The target is the bacterial plasmid stabilization system protein ParE.

Target sequence: MILSWKKQKKDIQNILKMKIEWTLVSKDDYWNNIEYLESRWSETEVLNFINEVDHSLNLLLKNNIIFKESDYKNVYKLVIIKQITMYYSIENETIYLLRFWNNYQDLNTFKLK

Starting nanobody binder, numbered sequentially along its chain: EVQLVESGGGLVQAGESLRLSCAASGSIVSTFFVGWYRQPPGKQREGVAAIDSYGVPFYAESVKGRFAISKANAKNTVYLQMNSLRPEDTAVYYCKVFSGDAAYWGQGTQVTVSS

Co-folded model of the target and the binder:
């Protein structure tokens, strides 16, 4: 009974095989934002950023939640922490992480490509 | 509480390789975000590489293609493989763990790269 329940729970969690793909730009953004938060803010903001990204990715993978659509077609956005917004797209059951944008940057430099 | 011990530092010649280890106790490192940082002589501490809870690696531009971060979950240890070492890589190297609600530093291990 207990082993059967754990197996059933695991099987349900595998029904939607969404996966996360990090673009090179999103990896660079993630790294650069951690450096930004360490230098201009504090370890609290770094911890919050790391934890909120993990939480948001889990929501996308397990609950099939779609956040607010951005000004770009088929690109969605989520404010992770007040300083940083995540942009992503979904295609063929894959979530593509596109940007981790520093909200205090000049918007004229914003680029998705 | 997480305690971290760095090892594997030493004196090497330019172009050689070293592997640093960060062994964790008091918690399982495989579930945390782990970073390597370094402090060059007379400079501020800077980030080098990190690996997240899912095993995704991240690198500073200055080390991309030369350094590789990895986890060994069975040993509760994070590694930094440092290849093609240069004199400017000379620093004290620290590991840092973000354990949900706190960050923990190791004591550091010295890496010296001579020409």
């Amino acid at each position: 009974m207990i082993l059967s329940w754990k197996k059933q729970k695991k099987d349900i969690q595998n029904i939607l095989k969404m996966k996360i793909e990090w673009t090179l730009v999103s990896k660079d953004d993630y790294w650069n934002n951690i450096e930004y938060l360490e230098s201009r803010w504090s370890e609290t903001e770094v911890l919050n950023f790391i934890n909120e990204v993990d939480h948001s990715l889990n929501l996308l993978l397990k609950n099939n939640i779609i956040f607010k659509e951005s000004d770009y077609k088929n690109v969605y956005k989520l404010v992770i922490i007040k300083q940083i917004t995540m942009y992503y797209s979904i295609e063929n059951e894959t979530i593509y992480l596109l940007r981790f944008w520093n909200n205090y940057q000049d918007l004229n430099t914003f680029k998705l490509k | 509480e997480v305690q971290l011990v760095e090892s594997g530092g030493g004196l090497v010649q330019a172009g050689e390789s070293l592997r640093l280890s960060c062994a964790a106790s008091g918690s399982i490192v495989s579930t945390f975000f782990v970073g390597w940082y370094r402090q060059p002589p007379g400079k501020q501490r800077e980030g080098v590489a990190a690996i997240d809870s899912y095993g995704v690696p991240f690198y500073a531009e200055s080390v991309k293609g030369r350094f590789a971060i990895s986890k060994a979950n069975a040993k509760n240890t994070v590694y930094l493989q440092m290849n093609s070492l240069r004199p400017e890589d000379t620093a004290v190297y620290y590991c840092k763990v973000f354990s949900g609600d706190a960050a923990y530093w190791g004591q550091g291990t010295q890496v010296t790269v001579s020409s």

All structures and outcomes described here were predicted by a model, and none was measured in an experiment.

## Design 1: positions 57, 58 and 96

The first design put glycine in place of Pro57, glutamine in place of Phe58 and aspartate in place of Lys96. In the baseline, initially the starting nanobody, Pro57 grazed the target's Lys27, and Phe58 lay against its Trp22, Lys27, Tyr30 and Trp31. Lys96 formed salt bridges with the target's Glu38 and Glu43.

Predicted binding was greatly reduced, and no reliable pose emerged. Aspartate would be expected to repel the glutamates, while glutamine offered no ring to the aromatic patch. Either could have contributed.

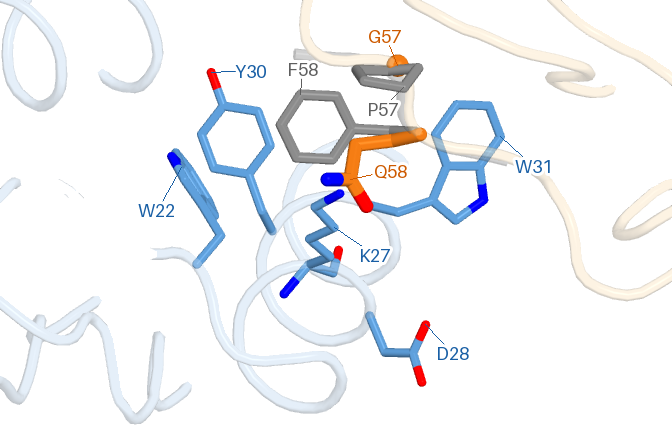
Gln58 and Gly57, laid onto the baseline pose near the target's Trp22, Lys27, Tyr30 and Trp31, with old side chains gray, new ones orange and target residues blue. Here and below, any dashes link polar atoms that lie close in one sampled model; the description keeps to bonds found in a majority of the models.

## Design 2: positions 54, 56 and 58

In CDR2, isoleucine went in place of both Tyr54 and Val56, and glycine in place of Phe58. Tyr54 had hydrogen-bonded to the target's Asn58, while Val56 and Phe58 both touched its Trp22.

Predicted binding fell sharply, and the complex could not be modelled with confidence. Losing the tyrosine hydroxyl and the phenylalanine ring probably removed contacts that nothing here replaced.

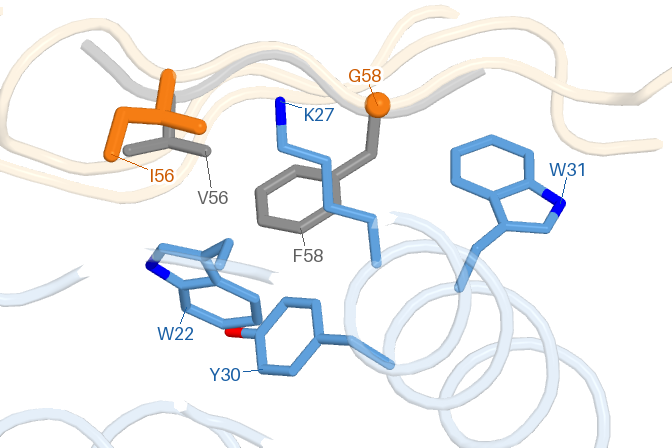
Gly58 and Ile56 on the baseline pose, beside the target's Trp22, Lys27, Tyr30 and Trp31.

## Design 3: positions 33 and 54

This design had valine in place of Phe33 and tryptophan in place of Tyr54. Phe33, in CDR1, had rested on the target's Tyr30, Ile34 and Ile50, and Tyr54 had reached its Asn58.

The result was a large reduction in predicted binding, with no dependable pose. Valine may have left a gap in this arrangement, or tryptophan may have fitted poorly.

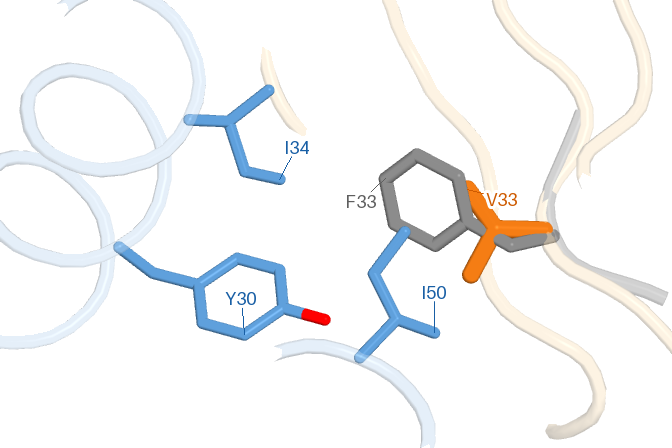
Valine in place of Phe33, overlaid on the baseline pose with the target's Tyr30, Ile34 and Ile50.

## Design 4: positions 50, 59 and 96

Tyrosine was introduced in place of Ala50, phenylalanine in place of Tyr59 and leucine in place of Lys96. The first two old residues only brushed the target's Trp31, whereas Lys96 paired with its Glu38 and Glu43.

Predicted binding dropped steeply, leaving the pose uncertain. Leucine could not balance the glutamates' charge, and a bulky tyrosine may have crowded the space that alanine had occupied.

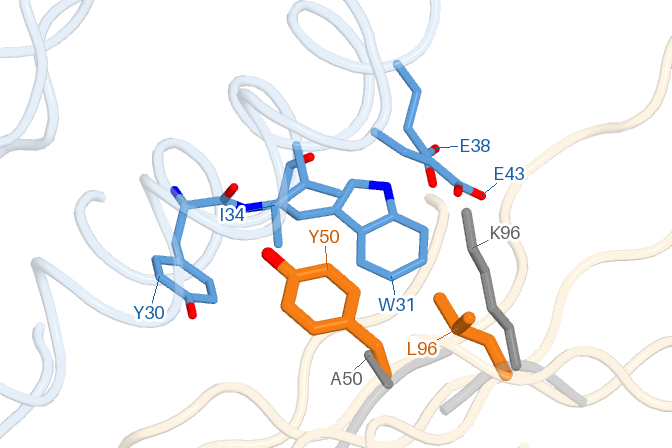
Leu96 and Tyr50 on the baseline pose, near the target's Trp31, Glu38 and Glu43.

## Design 5: positions 58, 99 and 103

Next came alanine in place of Phe58, asparagine in place of Ser99 and leucine in place of Ala103. Phe58 had covered the target's aromatic patch. In CDR3, Ser99 skimmed the target's Leu47 and Ala103 sat against its Glu43.

Predicted binding was much reduced, and no trustworthy pose was found. Uncompensated loss of the ring was a plausible cause, as was extra hydrophobic bulk beside a glutamate.

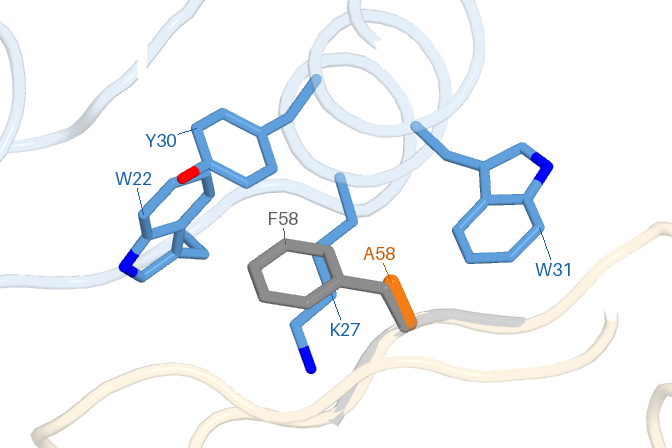
Alanine in place of Phe58, laid onto the baseline pose by the target's Trp22, Lys27, Tyr30 and Trp31.

## Design 6: positions 56 and 99

The changes were tryptophan in place of Val56, which leaned on the target's Trp22, and methionine in place of Ser99, which scarcely reached its Leu47.

Predicted binding was reduced by a wide margin. The larger side chains merely kept the old contacts, while the binder's Phe58 lost touch with the target's Trp31. Tryptophan may have displaced that nearby ring, although the contacts did not fully explain so large a drop.

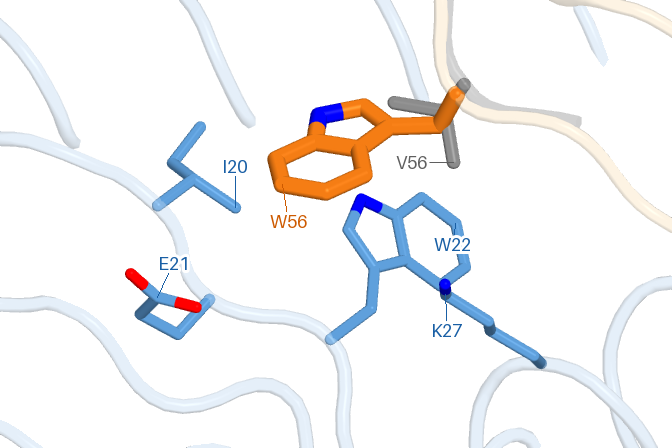
Tryptophan in place of Val56, with the target's Ile20, Glu21, Trp22 and Lys27.

## Design 7: positions 33, 58 and 98

This design placed valine in place of Phe33, aspartate in place of Phe58 and tyrosine in place of Phe98. Phe33 and Phe58 had flanked the target's Tyr30, and Phe98, in CDR3, had covered its Val46, Leu47 and Ile50.

A large loss of predicted binding followed, without a credible pose. Altering these hydrophobic contacts together may have left too little to anchor the nanobody.

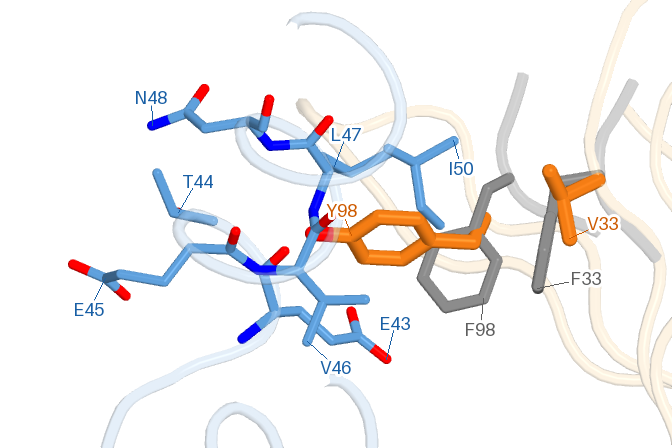
Val33 and Tyr98 on the baseline pose, with the target's Glu43, Val46, Leu47 and Ile50.

## Design 8: positions 96 and 100

Asparagine went in place of Lys96, the partner of the target's Glu38 and Glu43. Alanine went in place of Gly100, whose backbone hydrogen-bonded to the target's Asn51.

Predicted binding was strongly reduced. Ala100 kept the backbone bond, but Asn96 made no lasting contact. The binder gained hydrogen bonds from Ser99 to the target's Asn51 and from Trp105 to its Glu43, and Tyr54 reached its Leu61. These apparently could not make up for the lost salt bridges.

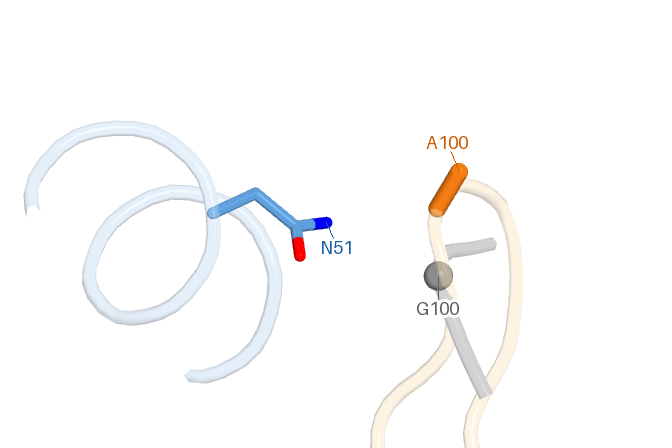
Alanine in place of Gly100, beside the target's Asn51.

## Design 9: positions 58 and 102

Here leucine stood in place of Phe58, the ring on the target's aromatic patch, and glycine in place of Ala102, which lightly touched the target's Leu47.

Predicted binding declined greatly. Leu58 held the target's Lys27 and Tyr30 but neither of its tryptophans, and Gly102 stayed peripheral. The binder's Tyr54 gained contacts with the target's Asp54, but Tyr37 lost packing on the target's Glu38, Ala60 left its Trp31, and Gly100 lost the bond to its Asn51. Poorer coverage of the patch may have loosened the wider interface.

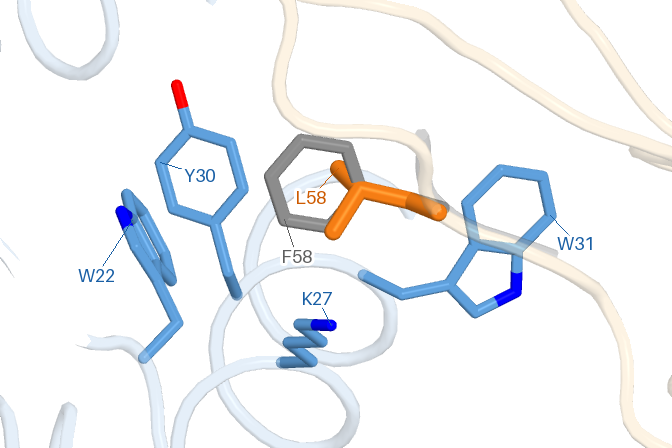
Leucine in place of Phe58, with the target's Trp22, Lys27, Tyr30 and Trp31.

## Design 10: positions 58 and 98

This design combined glutamate in place of Phe58 with tyrosine in place of Phe98. The old rings had rested on the target's aromatic patch and its Val46, Leu47 and Ile50, respectively.

Predicted binding was far lower, and the pose was unresolved. Glutamate probably made a poor substitute for the ring in this setting, but its effect could not be separated from that of tyrosine's added hydroxyl.

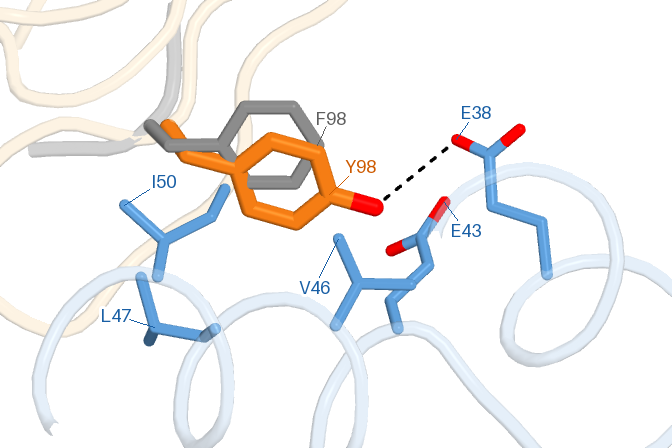
Tyrosine in place of Phe98, near the target's Glu38, Glu43, Val46, Leu47 and Ile50.

## Design 11: positions 53, 54 and 96

Arginine was put in place of Ser53, serine in place of Tyr54 and leucine in place of Lys96. Ser53 had made marginal contact with the target's Asp54, Tyr54 had bonded to its Asn58, and Lys96 had bridged its Glu38 and Glu43.

Predicted binding suffered a large reduction, with no convincing pose. Removing the lysine's charge and the tyrosine's reach probably outweighed anything arginine could offer near the aspartate.

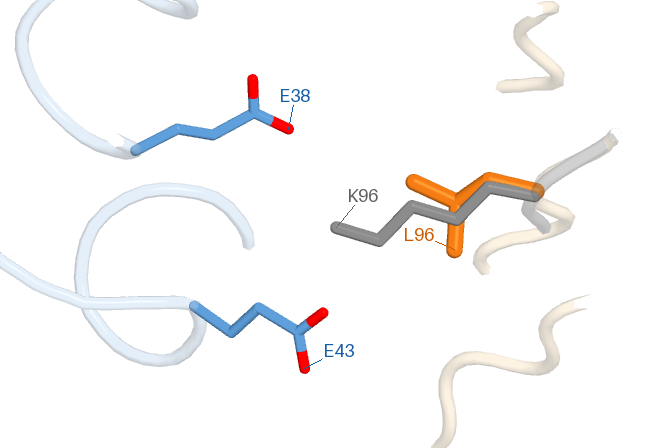
Leucine in place of Lys96, overlaid on the baseline pose with the target's Glu38 and Glu43.

## Design 12: positions 52 and 98

Asparagine went in place of Asp52, which grazed the target's Trp22, and arginine in place of Phe98, which lay on its Val46, Leu47 and Ile50.

Predicted binding was improved, and both changes entered the baseline. Arg98 kept Val46 and Leu47, gave up Ile50, and formed salt bridges with the target's Glu38 and Glu43, although the binder's Lys96 lost its bridge to Glu38. Asn52 remained marginal, while the binder's Tyr54 settled against the target's Asp54 and Leu57, bonding to the aspartate's backbone.

Arginine likely suited this site because its long stem could cover hydrophobic residues while its charged tip reached the acids. Removing Asp52's negative charge may also have helped.

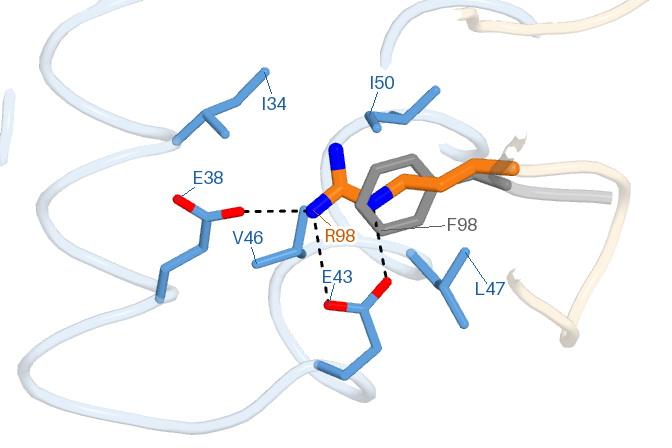
Arginine in place of Phe98, with the target's Glu38, Glu43, Val46, Leu47 and Ile50.

## Design 13: positions 33, 50 and 58

The new baseline received serine in place of Phe33, aspartate in place of Ala50 and arginine in place of Phe58. Phe33 had touched the target's Tyr30, Ile34 and Ile50, Ala50 its Trp31, and Phe58 the whole aromatic patch.

Predicted binding was reduced, and the pose shifted. Ser33 made only glancing contacts, while Asp50 and Arg58 lay on the target's Trp31. The binder's Asn52 moved onto the target's Tyr30 and Trp31, and Tyr54 reached its Trp22 but lost hydrogen bonds to its Asn58 and Asp54 backbone. The binder's Tyr37 also lost packing on the target's Glu38. Polar replacements probably served this largely hydrophobic surface less well.

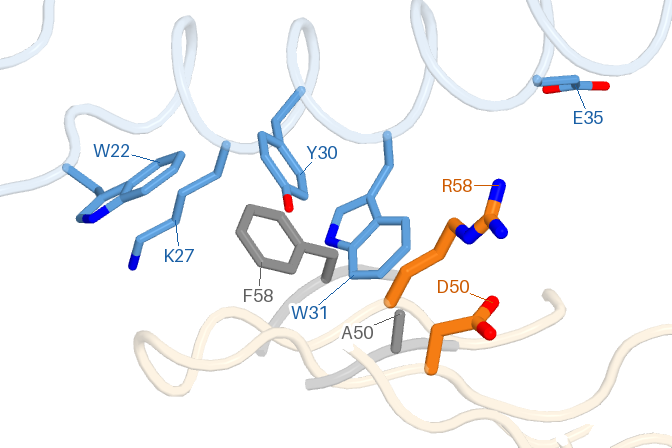
Arg58 and Asp50, near the target's Trp22, Lys27, Tyr30, Trp31 and Glu35.

## Design 14: positions 31 and 58

This design used glycine in place of Thr31, a CDR1 residue with no persistent target contact, and aspartate in place of Phe58 on the target's aromatic patch.

Predicted binding was reduced drastically, and no pose was well supported. The ring's contacts may have gone unreplaced, and glycine may have made CDR1 more flexible.

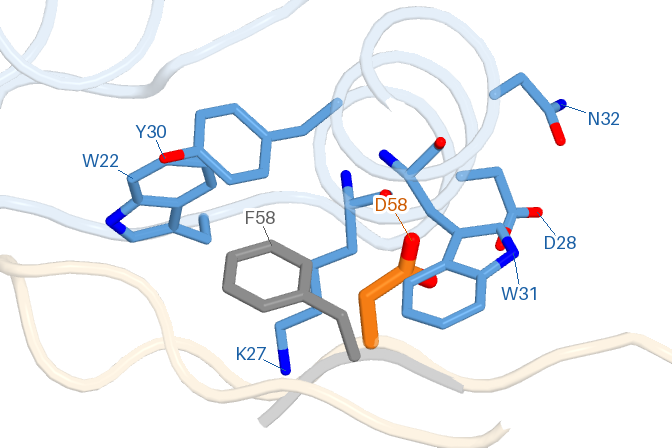
Aspartate in place of Phe58, laid onto the baseline pose near the target's Trp22, Lys27, Asp28, Tyr30 and Trp31.

## Design 15: positions 59 and 100

Histidine went in place of Tyr59, at the fringe of the target's Trp31, and glutamine in place of Gly100, whose backbone bonded to the target's Asn51.

Predicted binding was essentially unchanged, so the baseline stayed. His59 remained peripheral, and Gln100 kept the bond while adding packing against Asn51. A bond made by the backbone can plausibly survive a change of side chain.

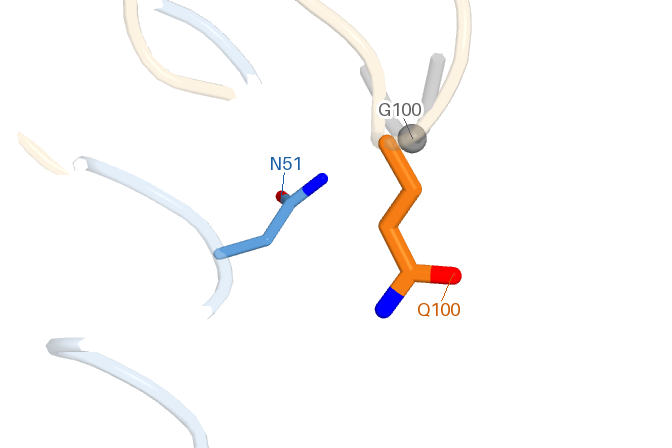
Glutamine in place of Gly100, beside the target's Asn51.

## Design 16: positions 33, 57 and 58

This design had valine in place of Phe33, threonine in place of Pro57 and aspartate in place of Phe58. Phe33 had contacted the target's Tyr30, Ile34 and Ile50, Pro57 had brushed its Lys27, and Phe58 had spanned its Trp22, Lys27, Tyr30 and Trp31.

Predicted binding improved, and all three changes were kept. Val33 retained Tyr30 and Ile50 and exchanged Ile34 for the target's Trp31, which also touched Asp58 and hydrogen-bonded to the Thr57 backbone. The binder's Thr31 now met the target's Ile50 and bonded to its Asp54. The binder's Ser53 lost a bond to that aspartate, and Tyr37 lost its contacts with the target's Glu38.

Val33 and Asp58 had both appeared in designs with much lower predicted binding, so context evidently mattered. Replacing proline may have freed the backbone to fit around Trp31, with the smaller side chains making room, but no change was tested alone.

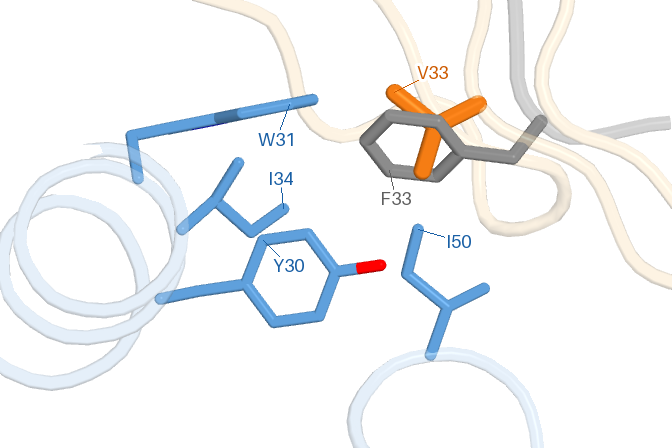
Valine in place of Phe33, with the target's Tyr30, Trp31, Ile34 and Ile50.

## What the predictions favor

Design 16 was the best overall, with a confidently modelled interface. It carried Asn52 and Arg98 from design 12, together with Val33, Thr57 and Asp58.

Final sequence: EVQLVESGGGLVQAGESLRLSCAASGSIVSTFVVGWYRQPPGKQREGVAAINSYGVTDYAESVKGRFAISKANAKNTVYLQMNSLRPEDTAVYYCKVRSGDAAYWGQGTQVTVSS

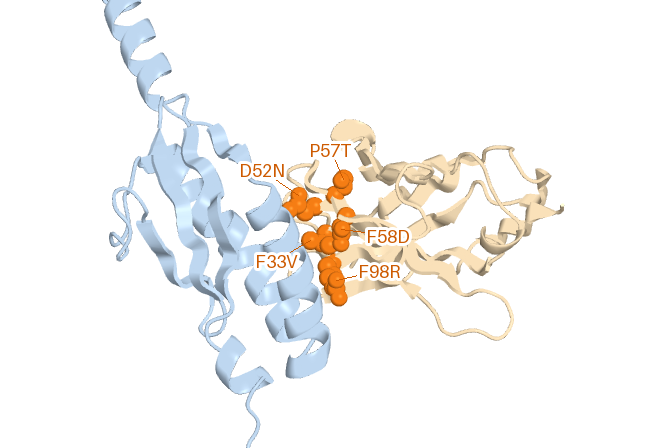
The final complex, with the target pale blue, the binder pale orange and side chains that differ from the start as orange spheres.

The predictions favored positive charge facing the target's Glu38 and Glu43. The binder's Lys96 and Arg98 both bridged these acids in the final complex, and the arginine also covered the target's Val46, Leu47 and Ile50. Every design that replaced Lys96 had much lower predicted binding, though each included other changes.

The target's Trp22, Lys27, Tyr30 and Trp31 called for close packing. Phe33 and Phe58 supplied much of it initially, while the final binder shared it among Val33, Ala50, Asn52, Tyr54, Val56 and Asp58, supported by the Thr57 backbone bond. Hydrogen-bonding side chains, the binder's Thr31 and Tyr54, suited the target's Asp54. Binder position 100 reached the target's Asn51 through its backbone and tolerated glutamine.

The results argued against neutral or acidic residues at binder position 96 and, more tentatively, against replacing Tyr54 or adding much bulk at positions 50 and 56. They also disfavored removing Phe58 unless neighboring residues could take over its contacts.